# Editing a minibinder against the alcohol dehydrogenase YqhD

Target, YqhD from the Chryseobacterium group (possibly just one domain): MADDFNYDAAGNFMWCCTMALNGLIQKGVITDWAVHAMGHELTAYFGIDHARTLAVIAPSHYRYNFETKKGKLAQYAERVWGIKDGTLEEKAEAGIKKMEEFFHSLDIKTKLSEYTEDYKGTAERVEKAFTDRKWSGLGEYKKLTPQDAYKIVEMSY

Starting binder, 63 residues: MTLKEFKVLMQLAAVDSDKIPPEVFRMAMKAVARFSEENGISPVNIEARYDPKENRVYARPLH

Predicted complex (target, then binder):
Amino acid sequence: MADDFNYDAAGNFMWCCTMALNGLIQKGVITDWAVHAMGHELTAYFGIDHARTLAVIAPSHYRYNFETKKGKLAQYAERVWGIKDGTLEEKAEAGIKKMEEFFHSLDIKTKLSEYTEDYKGTAERVEKAFTDRKWSGLGEYKKLTPQDAYKIVEMSY
Amino acid sequence: MTLKEFKVLMQLAAVDSDKIPPEVFRMAMKAVARFSEENGISPVNIEARYDPKENRVYARPLH
Repeated sequence: MADDFNYDAAGNFMWCCTMALNGLIQKGVITDWAVHAMGHELTAYFGIDHARTLAVIAPSHYRYNFETKKGKLAQYAERVWGIKDGTLEEKAEAGIKKMEEFFHSLDIKTKLSEYTEDYKGTAERVEKAFTDRKWSGLGEYKKLTPQDAYKIVEMSY
Repeated sequence: MTLKEFKVLMQLAAVDSDKIPPEVFRMAMKAVARFSEENGISPVNIEARYDPKENRVYARPLH
């Protein structure tokens, strides 16, 4: 009963939203796939469960790509956290901070060094893995390179 | 998938969720989380449906 038709076809007057969340999230239909790809590498190397790896990568990803993500982050901050005051940039940054605080309130750590003492070298491994698989142009705007993944992972130490 | 994992994924989805009205997305997150807690069912096994006439989200086991 996950029916994407209802989102697209019924947008004017009446519509039904049916979610099979596992399939939609796993396919990146409603999440930034670059975050998933980098997080998956952390699971593969360290055995950290996937959702925690997303909590490690996402804040750094949003900060690294701030100029392209700030519109969505400001909207998120307002709609989810009720942050209505401030410039676009101020709301976007507050949104990232609120997300981190929310994860911490769930006892979910947002830095790789909090999961392993062996975190150094991870950025190099992820960059190499993406290069070897020829994964480039990930993310919403298809601009994330293996070198960008290096920086984002390094920022998540 | 645990409830903690679901809550993490939903925060990320909330940033990028242009395909679902934000108010409906918020209602669905709450309905799935509540249903999961009350019934001991993983969020991956829960189907949520929005009814625009009632402006309400219903949850049930996904089969």

The site is mostly helical. The binder lays helix 1 along a hydrophobic stretch of the target that includes L21, L54, Y76, M99, F102, F103 and L106, and the helix ends near the target's charged D32, K69 and K72. All structures and binding effects here are computed, not measured.

## Along helix 1

The first mutant combines V8I, where the binder's valine packs against target A51 and F103, with D18N, where its loop aspartate forms a salt bridge to target K72. When these go into the starting design, predicted binding declines. No reliable pose emerges, though asparagine lacks the charge for that bridge.

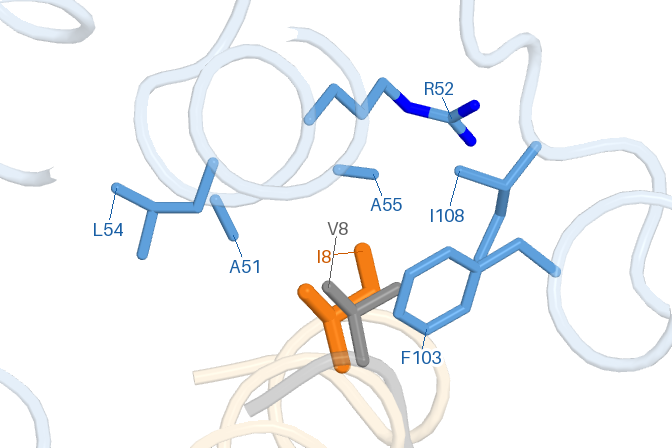
V8I near target A51, L54 and F103, with the old side chain gray, the new one orange and target residues blue. These views use one predicted model apiece and draw its polar contacts as dashes; some don't hold up in repeat predictions, and the text doesn't count them.

K7Q replaces a helix 1 lysine resting on target F102 and L106. With it, the binder is predicted to grip much better, and this becomes the current lead. Glutamine keeps the same partners, probably with less penalty for holding a charge against a greasy surface. The pose shifts too, bringing binder P22 and E23 in helix 2 against target Q75 and R79.

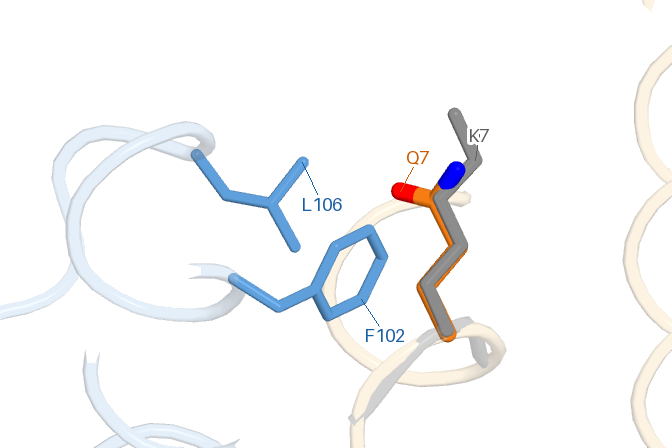
K7Q beside target F102 and L106.

Next come D16E and V44E. Binder D16 pairs with target K69 and hydrogen-bonds through its backbone to K72, while loop residue V44 only grazes target C17. Computed binding goes down sharply. E16 reaches both lysines, but binder D18 loses its bridge to K72, so the longer acid may be competing with it. E44 pairs with target R52 but sits near the like-charged D107.

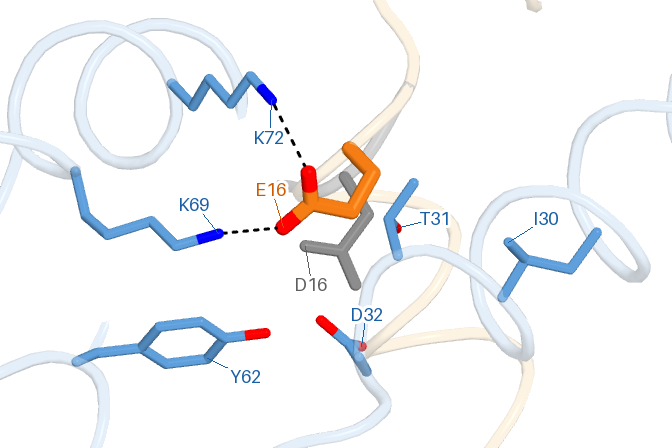
D16E among target D32, Y62, K69 and K72.

V15Y, D18R, V44I and I46M arrive together. Binder V15 nestles against target Y62, L73 and Y76, D18 bridges to K72, and V44 and I46 make little contact. In the model, this set appears to compromise binding badly, leaving no dependable pose. Tyrosine may crowd the valine's niche, and arginine would face a positive lysine.

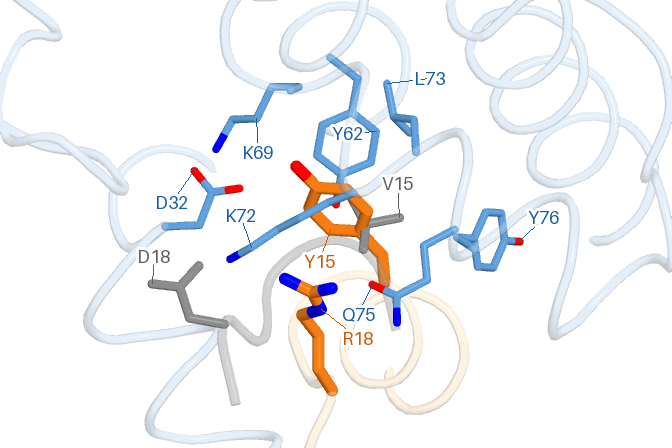
V15Y and D18R near target Y62, K72, L73 and Y76.

## The ends of helix 1 and the outlying loops

E5Y changes an early helix 1 residue touching target A51, and Y50M a strand residue with no steady contact. When both enter the current lead, predicted binding improves, and both carry forward. Y5 covers target L21, H50 and A51, while M50 has no lasting partner. The ring's broader packing is the likelier cause, though the edits aren't separated. In the shifted pose, binder D16 also hydrogen-bonds to the backbone of target D32.

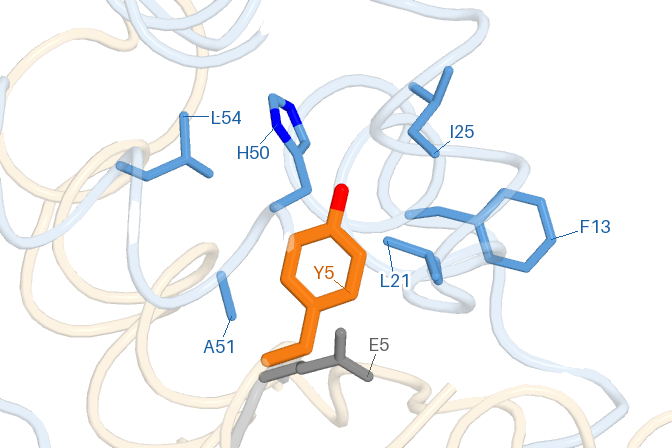
E5Y near target L21, H50 and A51.

D16E is now paired with S17N. Binder D16 hydrogen-bonds to target Y62 and D32 and pairs with K69, while S17 makes a backbone hydrogen bond with target I30. With these edits, the modelled grip is much worse. E16 drops the Y62 and D32 bonds and reaches K72, and binder D18 again loses that lysine. N17 lies against target V29 instead. Aspartate's shorter reach seems to fit this network better.

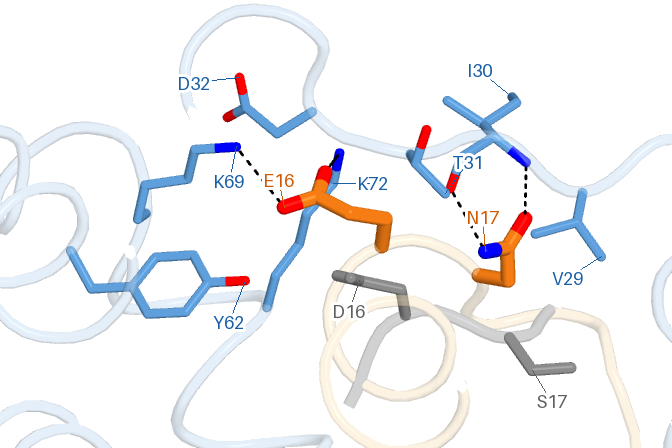
D16E and S17N near target V29, I30, D32, K69 and K72.

K53G alters a binder loop residue with no steady target contact. Predicted binding drops steeply. Glycine has no partner either, so direct contacts don't explain it. A floppier loop might account for the changed pose, in which binder D16 stops packing on target T31 and Y62.

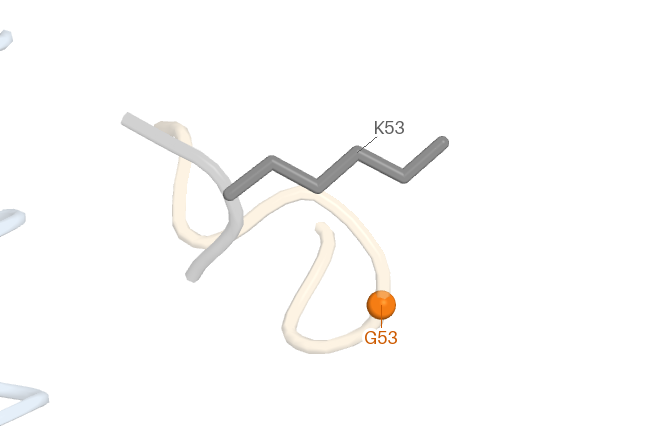
K53G, with the old binder laid onto the new pose and no target residue close enough to draw.

The next mutant carries A14Y, D16E, S17L and A28I. Binder A14 touches target Y76, D16 and S17 hold the polar network just described, and A28 in helix 2 has no regular partner. By the calculation, binding appears to suffer heavily, and no pose is trustworthy. A ring may not fit in alanine's place, but D16E is also suspect.

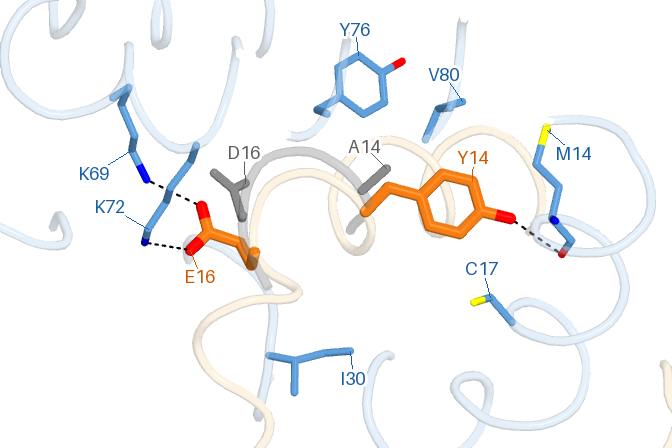
D16E and A14Y, with target I30, K69, K72 and Y76.

M1E, D16R, M29Q and K53F follow. Binder M1 lies on target L21, D16 pairs with K69, M29 in helix 2 lies on F102, and K53 has no steady partner. When these are introduced, computed binding declines severely, without a credible pose. Reversing the charge near the target's lysines and making two hydrophobic contacts polar could each contribute.

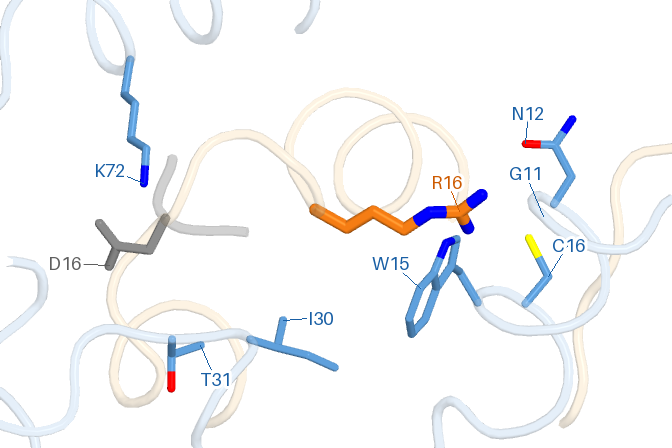
D16R laid onto the earlier design's pose, with target I30, T31 and K72.

## The middle of helix 1

Q11L comes with D16E. Binder Q11 hydrogen-bonds to target Y76 and packs against F102 and F103, while D16 sits in its polar network. With this pair, the binder is expected to grip far less well. L11 gives up the hydrogen bond and adds target W81 and M99. E16 again takes up K72 as binder D18 loses it, which points toward D16E as the liability.

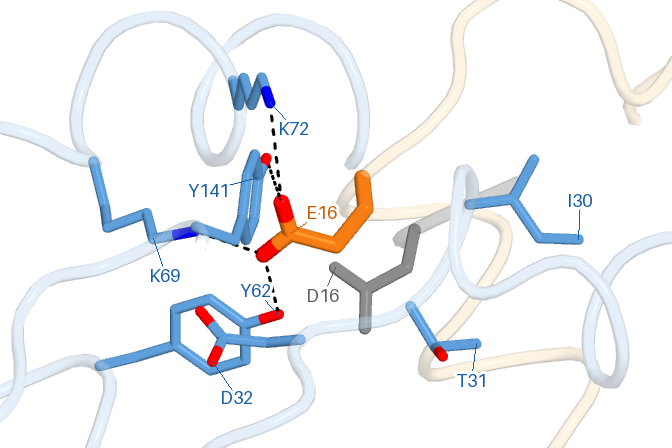
D16E near target T31, D32, Y62, K69 and K72.

Y5E, Q11I, V15L and S17N change the binder residues that contact, respectively, target H50 and its neighbors, the Y76/F102/F103 cluster, the Y62/L73 niche and the I30 backbone. Predicted binding falls a long way, and no pose is reliable. Losing the Y5 ring or reshaping the packing at 11 and 15 could be responsible.

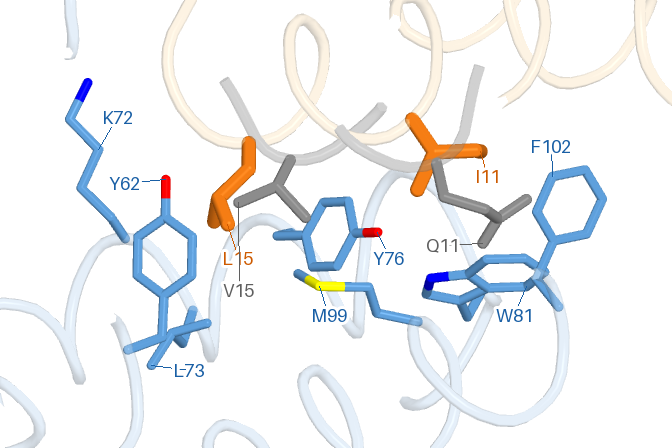
Q11I and V15L among target Y62, L73, Y76, W81 and F102.

Now Q11L joins S17N, V44E and M50Y. Binder Q11 bonds to target Y76 and S17 to the I30 backbone, while V44 and M50 have no steady partners. In the model, this combination appears to boost binding, and it becomes the current lead, with tyrosine restored at 50.

L11 sits among target Y76, W81, M99, F102 and F103, an oily pocket that plausibly suits leucine better than an amide. N17 has no steady contact, and E44 and Y50 only brush the target. Q11L is thus the likeliest contributor, here with D16 intact, but it is never tested alone.

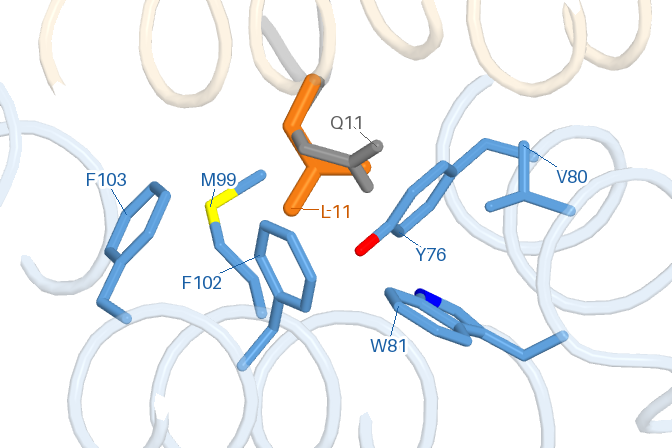
Q11L among target Y76, W81, M99, F102 and F103.

## The periphery and the hydrophobic face

L62E changes a residue near the binder's C terminus that makes no lasting target contact. When it enters the current lead, predicted binding declines sharply. The pose moves, but glutamate has no steady partner either, and the contacts offer no explanation.

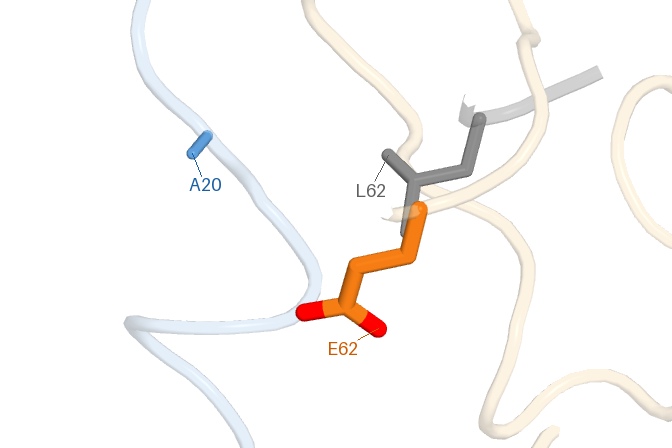
L62E with target A20.

Q7K, V8I, E44L and P52W come next. Binder Q7 rests on target F102 and L106, V8 on L54 and F103, and loop residue P52 on F13, while E44 skims L21 and N22. With these, the modelled grip is much weaker. I8 adds target A51 and I108, L44 grazes T18, and W52 loses F13. K7 returns a charge to the same hydrophobic patch, a likely cost given the earlier K7Q result.

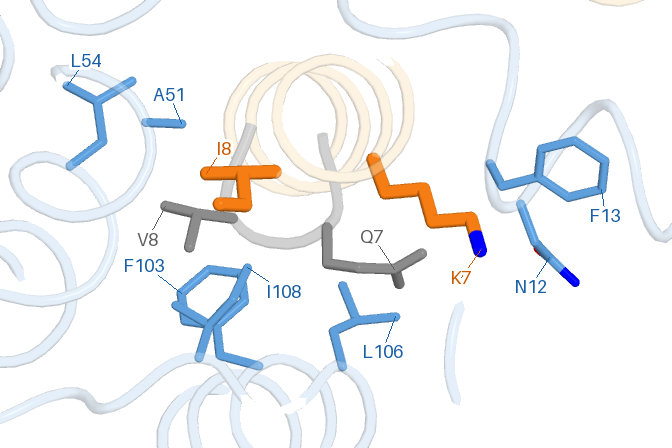
V8I and Q7K near target L54, F103, L106 and I108.

Another mutant combines D16L, R26E, E44R and D51S. Binder D16 engages target Y62, K69 and K72, R26 in helix 2 lies across V80 and W81, and E44 and D51 make only glancing contact. Computed binding goes far down, with no convincing pose. Leucine cannot supply aspartate's salt bridge or side-chain hydrogen bond, which may be part of the reason.

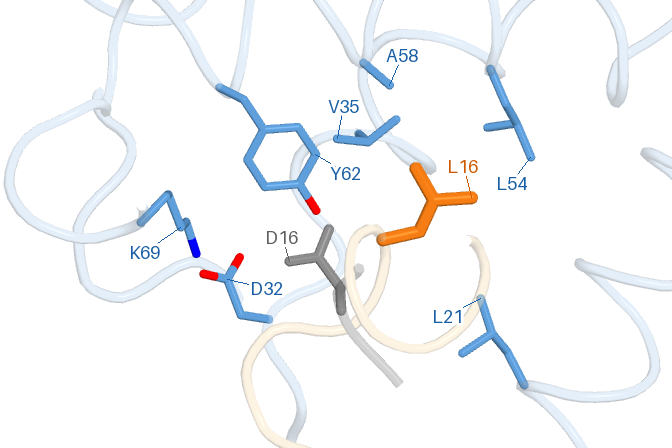
D16L with target D32, Y62 and K69.

M10L, L12F, E44L and R60M are made together. Binder M10 touches target L24, L12 fits against A58, Y62 and M99, and E44 and R60 have little or no contact. The prediction is that binding is badly compromised, and no firm pose results. Phenylalanine may be too large for leucine's slot.

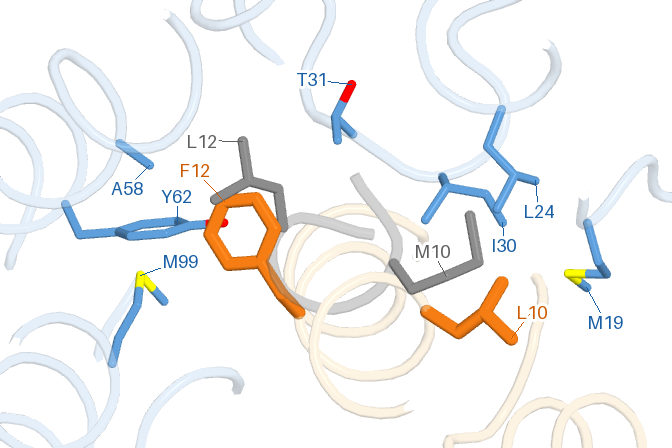
L12F and M10L near target L24, A58, Y62 and M99.

In V8F, P22W, M29W and R60S, binder V8 starts out against target L54 and F103, P22 against Q75, Y76 and R79, and M29 against F102, with R60 free of steady contact. When all four are introduced, predicted binding declines steeply, and the pose is uncertain. Large rings at already packed positions could hold the proteins apart.

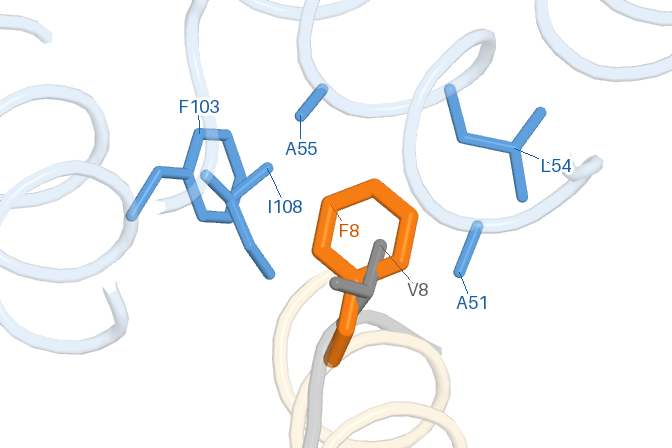
V8F near target A51, L54 and F103.

V15F enlarges the binder valine lying against target Y62, L73 and Y76, and Y50V shrinks a strand residue that brushes F13 and C17. With both, the expected grip is far poorer, and no pose can be trusted. As with V15Y, crowding is plausible, though neither edit is isolated.

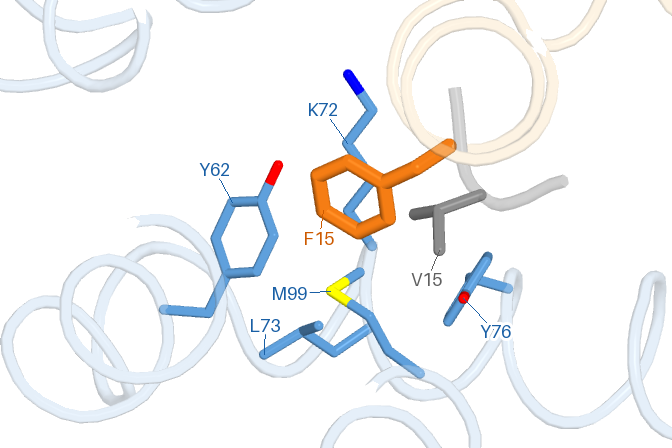
V15F among target Y62, L73 and Y76.

## What this target wants

The best design overall carries E5Y, K7Q, Q11L, S17N and V44E. It is predicted to bind far better than the start, with a confidently modelled interface.

Final binder: MTLKYFQVLMLLAAVDNDKIPPEVFRMAMKAVARFSEENGISPENIEARYDPKENRVYARPLH

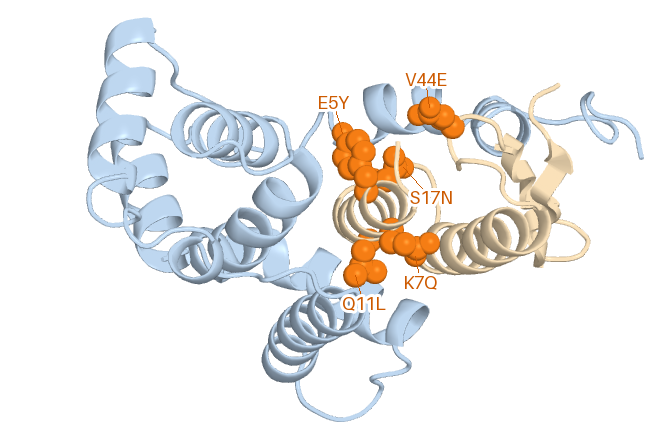
The final complex, with the target pale blue, the binder pale orange and side chains that differ from the start as orange spheres.

The predictions favor a binder anchored by helix 1. The clearest preference is neutral glutamine over lysine at binder position 7, against target F102 and L106. With less certainty, they favor tyrosine at 5, over target H50 and A51, and leucine at 11, in the pocket around target Y76, W81 and F103. Modest aliphatic side chains look best at binder V8, L12 and V15, since every mutant enlarging one fares worse, although always alongside other edits.

At the polar end, they favor aspartates at binder 16 and 18, serving target K69 and K72. Helix 2 adds support, with binder P22, E23, R26 and M29 covering target R79, W81 and F102. The changes to avoid are lengthening D16, removing or reversing either aspartate's charge, and forcing large rings into packed positions. Binder K53 and L62 are also best left alone, since single edits there sharply weaken predicted binding despite making no steady contact.